# Editing a minibinder against melanoma-derived growth regulatory protein

Let's begin with the surface our binder covers on human melanoma-derived growth regulatory protein. It is mostly loops, with aromatic rings and prolines lying beside a stretch rich in glycine and arginine. The binder, 87 residues long, lays its second helix across this patch.

Here is the target: GPMPKLADRKLCADQECSHPISMAVALQDYMAPDCRFLTIHRGQVVYVFSKLKGRGRLFWGGSVQGDYYGDLAARLGYFPSSIVREDQTLKPGKVDVKTDKWDFYCQ

And here is the starting design: NKLLEKVDKIVKKYKNFDDLTIRLFLLDYFLGDEEYEGEDEGIEPFTKEEIEAFKKDPKLREKIYRFVEEKYGIDMKPAKEIFERNQ

Co-folded model of the target and the binder:
Amino acid sequence: GPMPKLADRKLCADQECSHPISMAVALQDYMAPDCRFLTIHRGQVVYVFSKLKGRGRLFWGGSVQGDYYGDLAARLGYFPSSIVREDQTLKPGKVDVKTDKWDFYCQ
Amino acid sequence: NKLLEKVDKIVKKYKNFDDLTIRLFLLDYFLGDEEYEGEDEGIEPFTKEEIEAFKKDPKLREKIYRFVEEKYGIDMKPAKEIFERNQ
Repeated sequence: GPMPKLADRKLCADQECSHPISMAVALQDYMAPDCRFLTIHRGQVVYVFSKLKGRGRLFWGGSVQGDYYGDLAARLGYFPSSIVREDQTLKPGKVDVKTDKWDFYCQ
Repeated sequence: NKLLEKVDKIVKKYKNFDDLTIRLFLLDYFLGDEEYEGEDEGIEPFTKEEIEAFKKDPKLREKIYRFVEEKYGIDMKPAKEIFERNQ
């Protein structure tokens, strides 16, 4: 069946969600359950680009270091906020942005 | 118990996901403040009263966690920590 939307709104560092909010480190492994999510291994650095609001707020969006190409992430995906520790704020996520179909698109 | 039946349906639908993701999907149903929009077919939403009871009653939360642990073998101890952080 269709993949449910995780959230209607998110917090980002900019309106386009194109700059990371923070740099975090993974505290445990996470295997992506489908293409919307990000597979992460303990100890990897994760750049956080968005923090989901309301329903779905237990998930953040971002990319693993190595897939990040400056201001444009090569692969973005969602992961549980509970499995990372933010080590460095880069640009505070204070911009409230509406999610769209591309936030939850599966190729 | 009607509440446990709803919990059972949620976990059963997502049983092929890893334990962390199941915990998060289940908790997301309780931590939401608004009616869930439409794309999670076959899942009856919790009522406002059920959500409030879950948030206010630690014994109810323990009962739900134990139900999931016993039926599905999923350790729900991490769900307690996730819930506390996201209140």

Every structure and every change in binding here is predicted, not measured.

## Round 1: D18N and R23A

The binder with D18N and R23A is predicted to be a far stronger hit than the start. In the loop before helix 2, D18 only grazes target Y30 and M31, whereas N18 hydrogen-bonds to the M31 backbone. An amide can donate a hydrogen bond where a carboxylate cannot, which may matter here. Position 23, in helix 2, has no lasting contact either way, but we can't separate the edits. Both are carried forward.

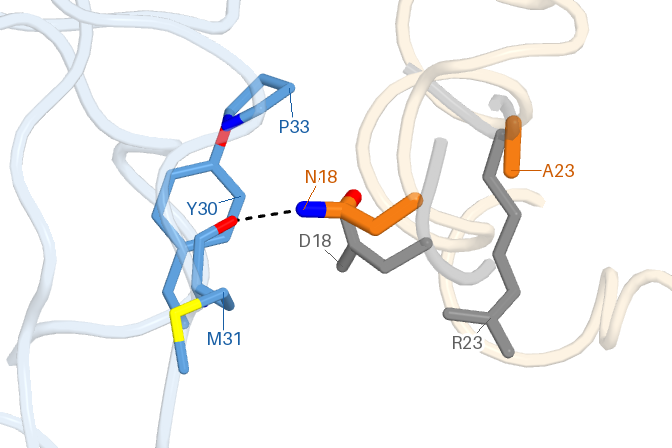
D18N and R23A near target Y30, M31 and P33, with old side chains gray, new ones orange and target residues blue. Only one of the repeated predictions is pictured each time, with dashes for its possible hydrogen bonds; the discussion ignores those that don't recur across predictions.

## Round 2: F17I and L31W

F17I and L31W are expected to lower affinity sharply relative to the best design so far. Beforehand, loop residue F17 rests against target M3 and P33, and the backbone of L31, in helix 2, hydrogen-bonds to target R57. The edited binder cannot be placed reliably, so we have no new contacts to inspect.

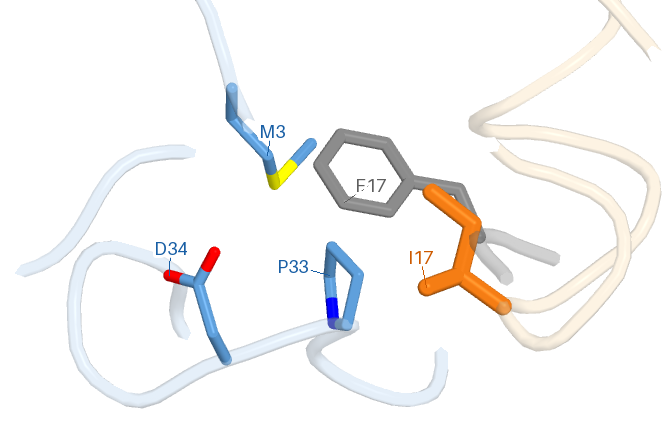
F17I with target M3, P33 and D34.

## Round 3: F17M and L24M

For F17M and L24M, the predicted verdict is probably unfavorable. M17 keeps target P33 and trades M3 for F37. In helix 2, M24 meets target L58, F59 and P80, just as leucine does. Flexible methionines may fit these surfaces less snugly, and we keep neither.

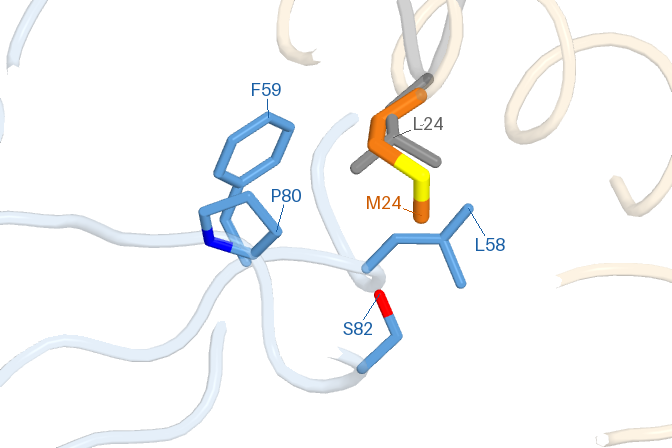
L24M with target L58, F59, P80 and S82.

## Round 4: F17I and E37K

The F17I, E37K form is modelled to grip the target less tightly. I17 touches target P33 but not M3. In the loop after helix 2, K37 removes a negative charge near target D8 without finding a partner. Any relief of repulsion seems outweighed, perhaps by the loss of the aromatic ring.

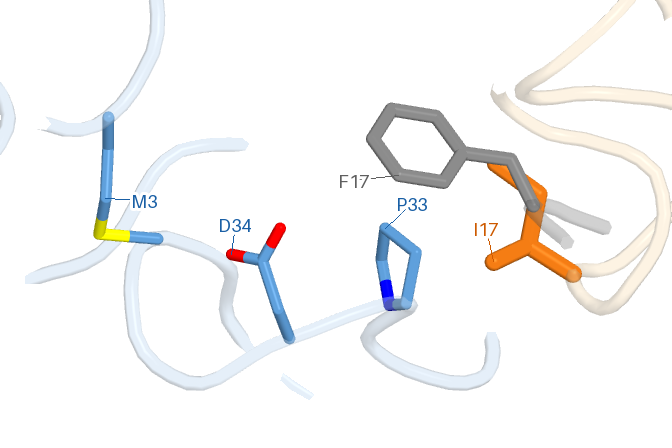
F17I beside target M3, P33 and D34.

## Round 5: D33W and D40Q

D33W and D40Q appear to have almost no effect on predicted binding. Loop position 33 merely brushes the target, at R57 before and R55 after. Further along, Q40 gives up a salt bridge to target R55 and hydrogen-bonds to the backbone of target K5. Binder E41 now pairs with that arginine, which may compensate. The best design so far stands.

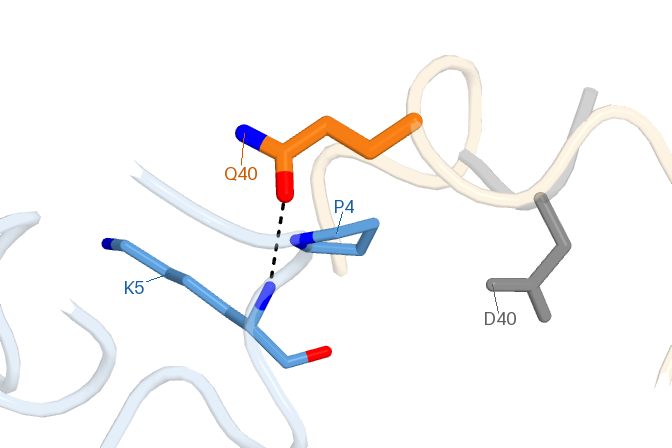
D40Q with target P4 and K5, the old binder overlaid on the new pose.

## Round 6: K59E and K63E

With K59E and K63E, we get a stronger predicted hit than the best design so far. Neither helix 4 position engages the target, before or after, so contacts don't explain the gain. A more negative binder might suit this arginine-rich site at a distance. We keep both edits.

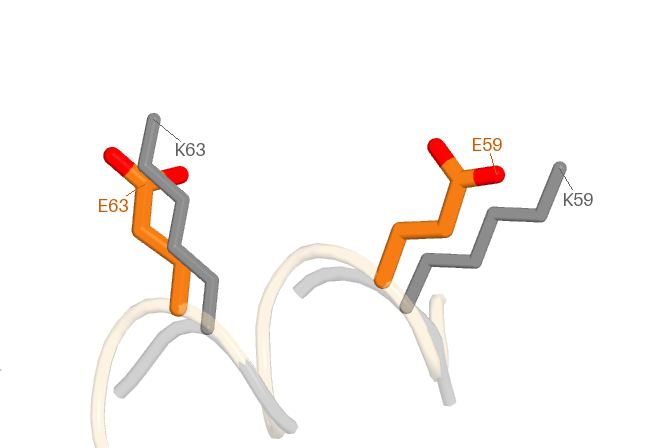
K59E and K63E, with no target residue near enough to draw.

## Round 7: D19P and E63K

D19P and E63K are expected to raise affinity. Again, neither position holds a steady contact in either form. Proline may stiffen the start of helix 2, where it sits, though its effect isn't isolated from the return of lysine at 63. Both edits go forward.

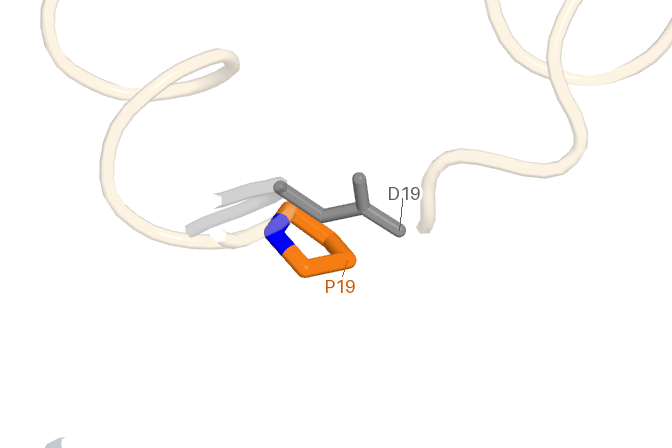
D19P, with no target residue within drawing range.

## Round 8: F25L and D28E

Looking at F25L and D28E, the computed verdict is strongly unfavorable. Both lie in helix 2. F25 spans target L6 and F59, while the smaller leucine reaches only F59. D28 hydrogen-bonds to the backbone of target G56 and forms a salt bridge with R57. The longer E28 bonds along the target backbone from G56 to L58 but loses that bridge. Side-chain reach could matter at either position.

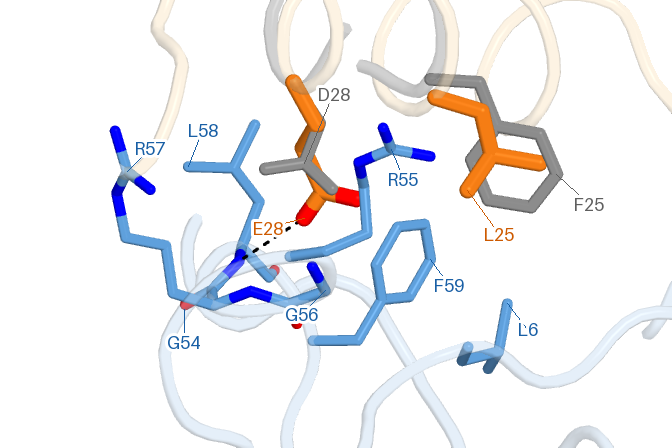
F25L and D28E with target L6 and G54 through F59.

## Round 9: N18D and I82A

The N18D, I82A form is predicted to hold the target far less tightly. We remove the amide that bonds to target M31 and shorten the helix 5 side chain lying against target S82. No dependable pose emerges, so either loss could be responsible.

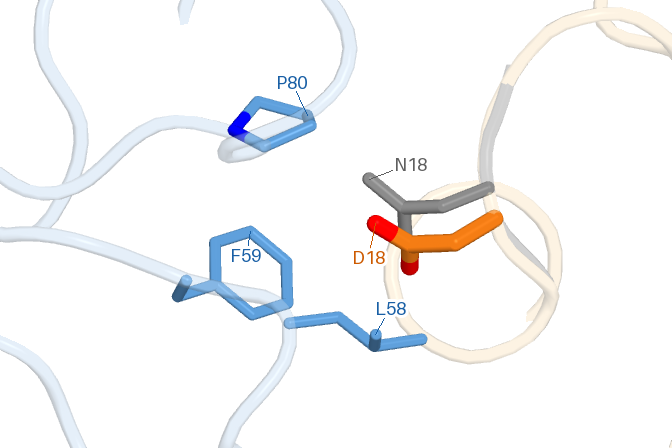
N18D with target L58, F59 and P80, the old binder overlaid on the new pose.

## Round 10: D33L and Y36I

D33L and Y36I appear to impair modelled binding severely. In this binder loop, D33 hydrogen-bonds to the backbone of target R55, and Y36 to that of target K5. Afterward, L33 touches target G54 and R57, and I36 touches target K5, D8 and R55, but those bonds are gone. Greasy contact seems a poor substitute on so polar a surface.

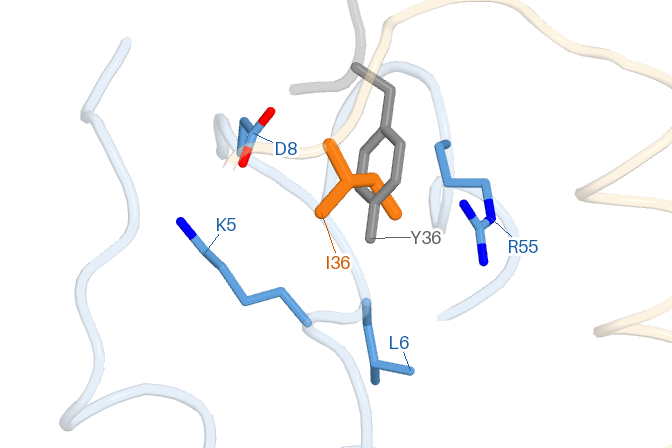
Y36I with target K5, L6, D8 and R55.

## Round 11: F17Q and N18D

The binder with F17Q and N18D is a much weaker predicted hit than the best design so far. Q17 stays against target P33 and even adds a hydrogen bond to D34. D18, however, loses the bond to target M31. That echoes round 1, although the missing ring at 17 may also contribute.

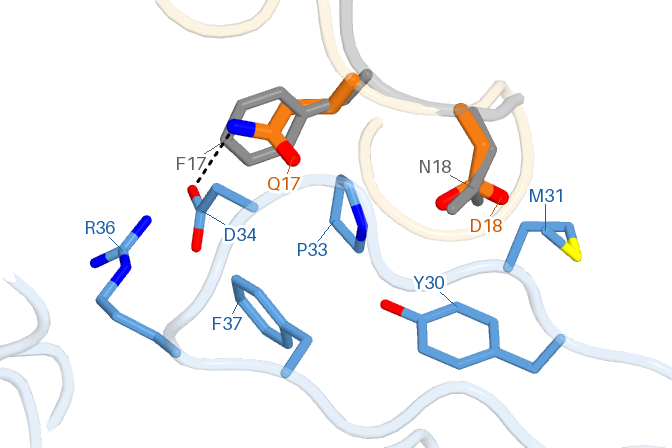
F17Q and N18D with target Y30, M31, P33, D34, R36 and F37.

## Round 12: E5K and L24A

E5K and L24A are expected to reduce affinity greatly. Binder position 5, in helix 1, has no stable target partner either way. A24 still meets target F59 and P80 but falls short of L58, which binder L27 also leaves. An underfilled hydrophobic patch is the likelier explanation.

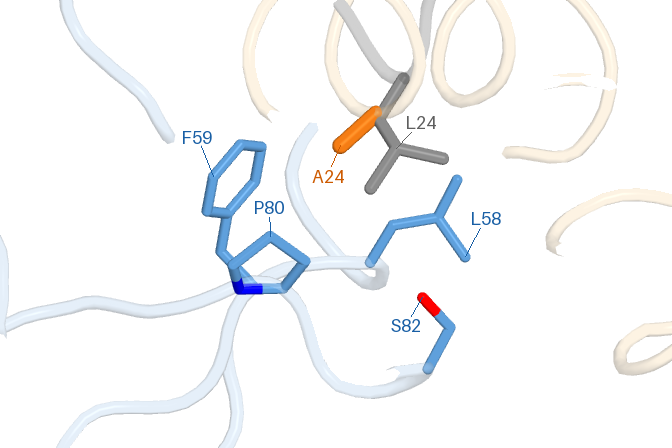
L24A with target L58, F59, P80 and S82.

## Round 13: F17R and N18K

For F17R and N18K, the predicted verdict is heavily unfavorable. Long, positive side chains replace the ring on target P33 and the amide bonded to target M31. They may suit this spot poorly, but the new placement is too uncertain to tell us.

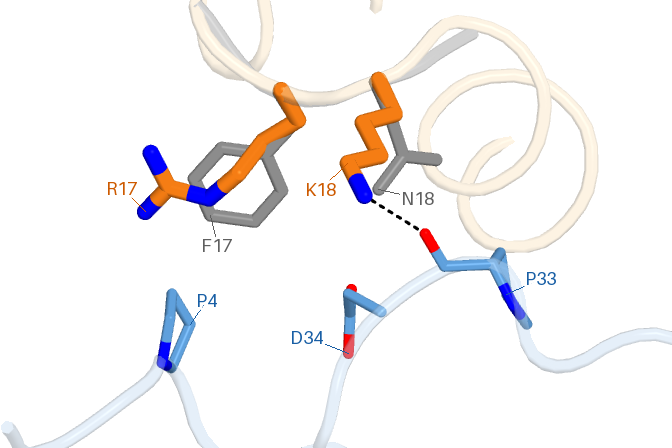
F17R and N18K with target P4, P33 and D34, the old binder overlaid on the new pose.

## Round 14: L20I and Y36E

The L20I, Y36E form has a far looser computed grip. Beforehand, L20 in helix 2 nestles against target Y30 and P80, and Y36 lies against target D8 and R55. Isoleucine's branching might fit badly, or glutamate might repel target D8. Without a trustworthy pose, both remain guesses.

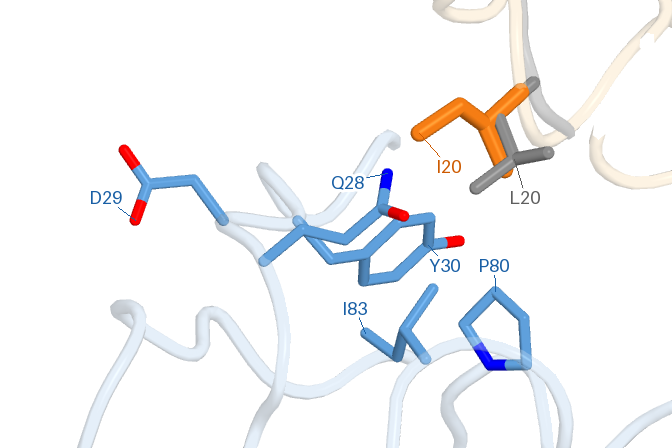
L20I with target Q28, D29, Y30, P80 and I83.

## Round 15: N18E and A79F

N18E and A79F appear to weaken predicted binding greatly. E18 leans on target Y30 and loses the backbone bond to M31, while position 79, in helix 5, makes no lasting contact as either residue. Glutamate, like aspartate, lacks the amide's donor, which plausibly accounts for the loss.

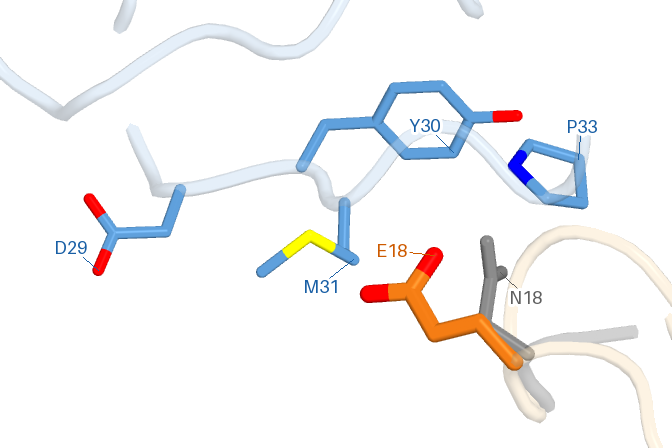
N18E with target D29, Y30, M31 and P33.

## What this target wants from a binder

The overall best design comes from round 7. It carries D18N, D19P, R23A and K59E, and is predicted to bind far better than the start.

Here is its sequence: NKLLEKVDKIVKKYKNFNPLTIALFLLDYFLGDEEYEGEDEGIEPFTKEEIEAFKKDPELREKIYRFVEEKYGIDMKPAKEIFERNQ

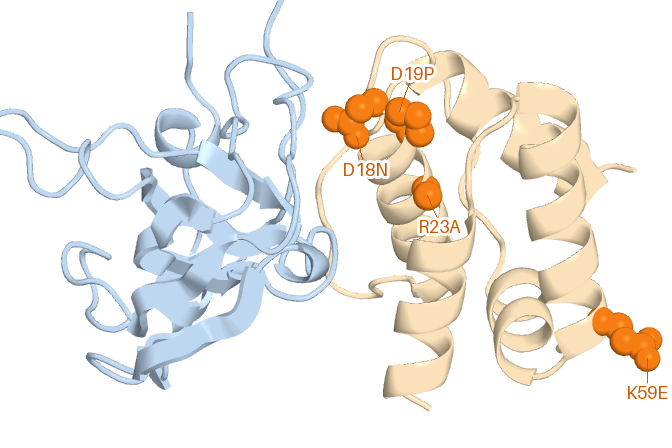
The final complex, target pale blue and binder pale orange, with side chains that differ from the start as orange spheres.

The predictions favor a well-filled hydrophobic face on helix 2: L20 on target Y30 and P80, L24 on target L58, F59 and P80, and aromatic F25 on target L6 and F59. Just before the helix, they favor a ring at 17 against target P33 and a neutral amide at 18 for the backbone of target M31.

At the other end, they favor polar partners: a short acid at 28 for target R57, with binder D33 and Y36 bonding to the target backbone. Away from the interface, P19, A23 and E59 accompany predicted gains.

They disfavor designs that put a charge at 18, shrink 24 or 25, or make both 33 and 36 aliphatic. Because every edit here comes with a companion, each preference at a single position remains an inference.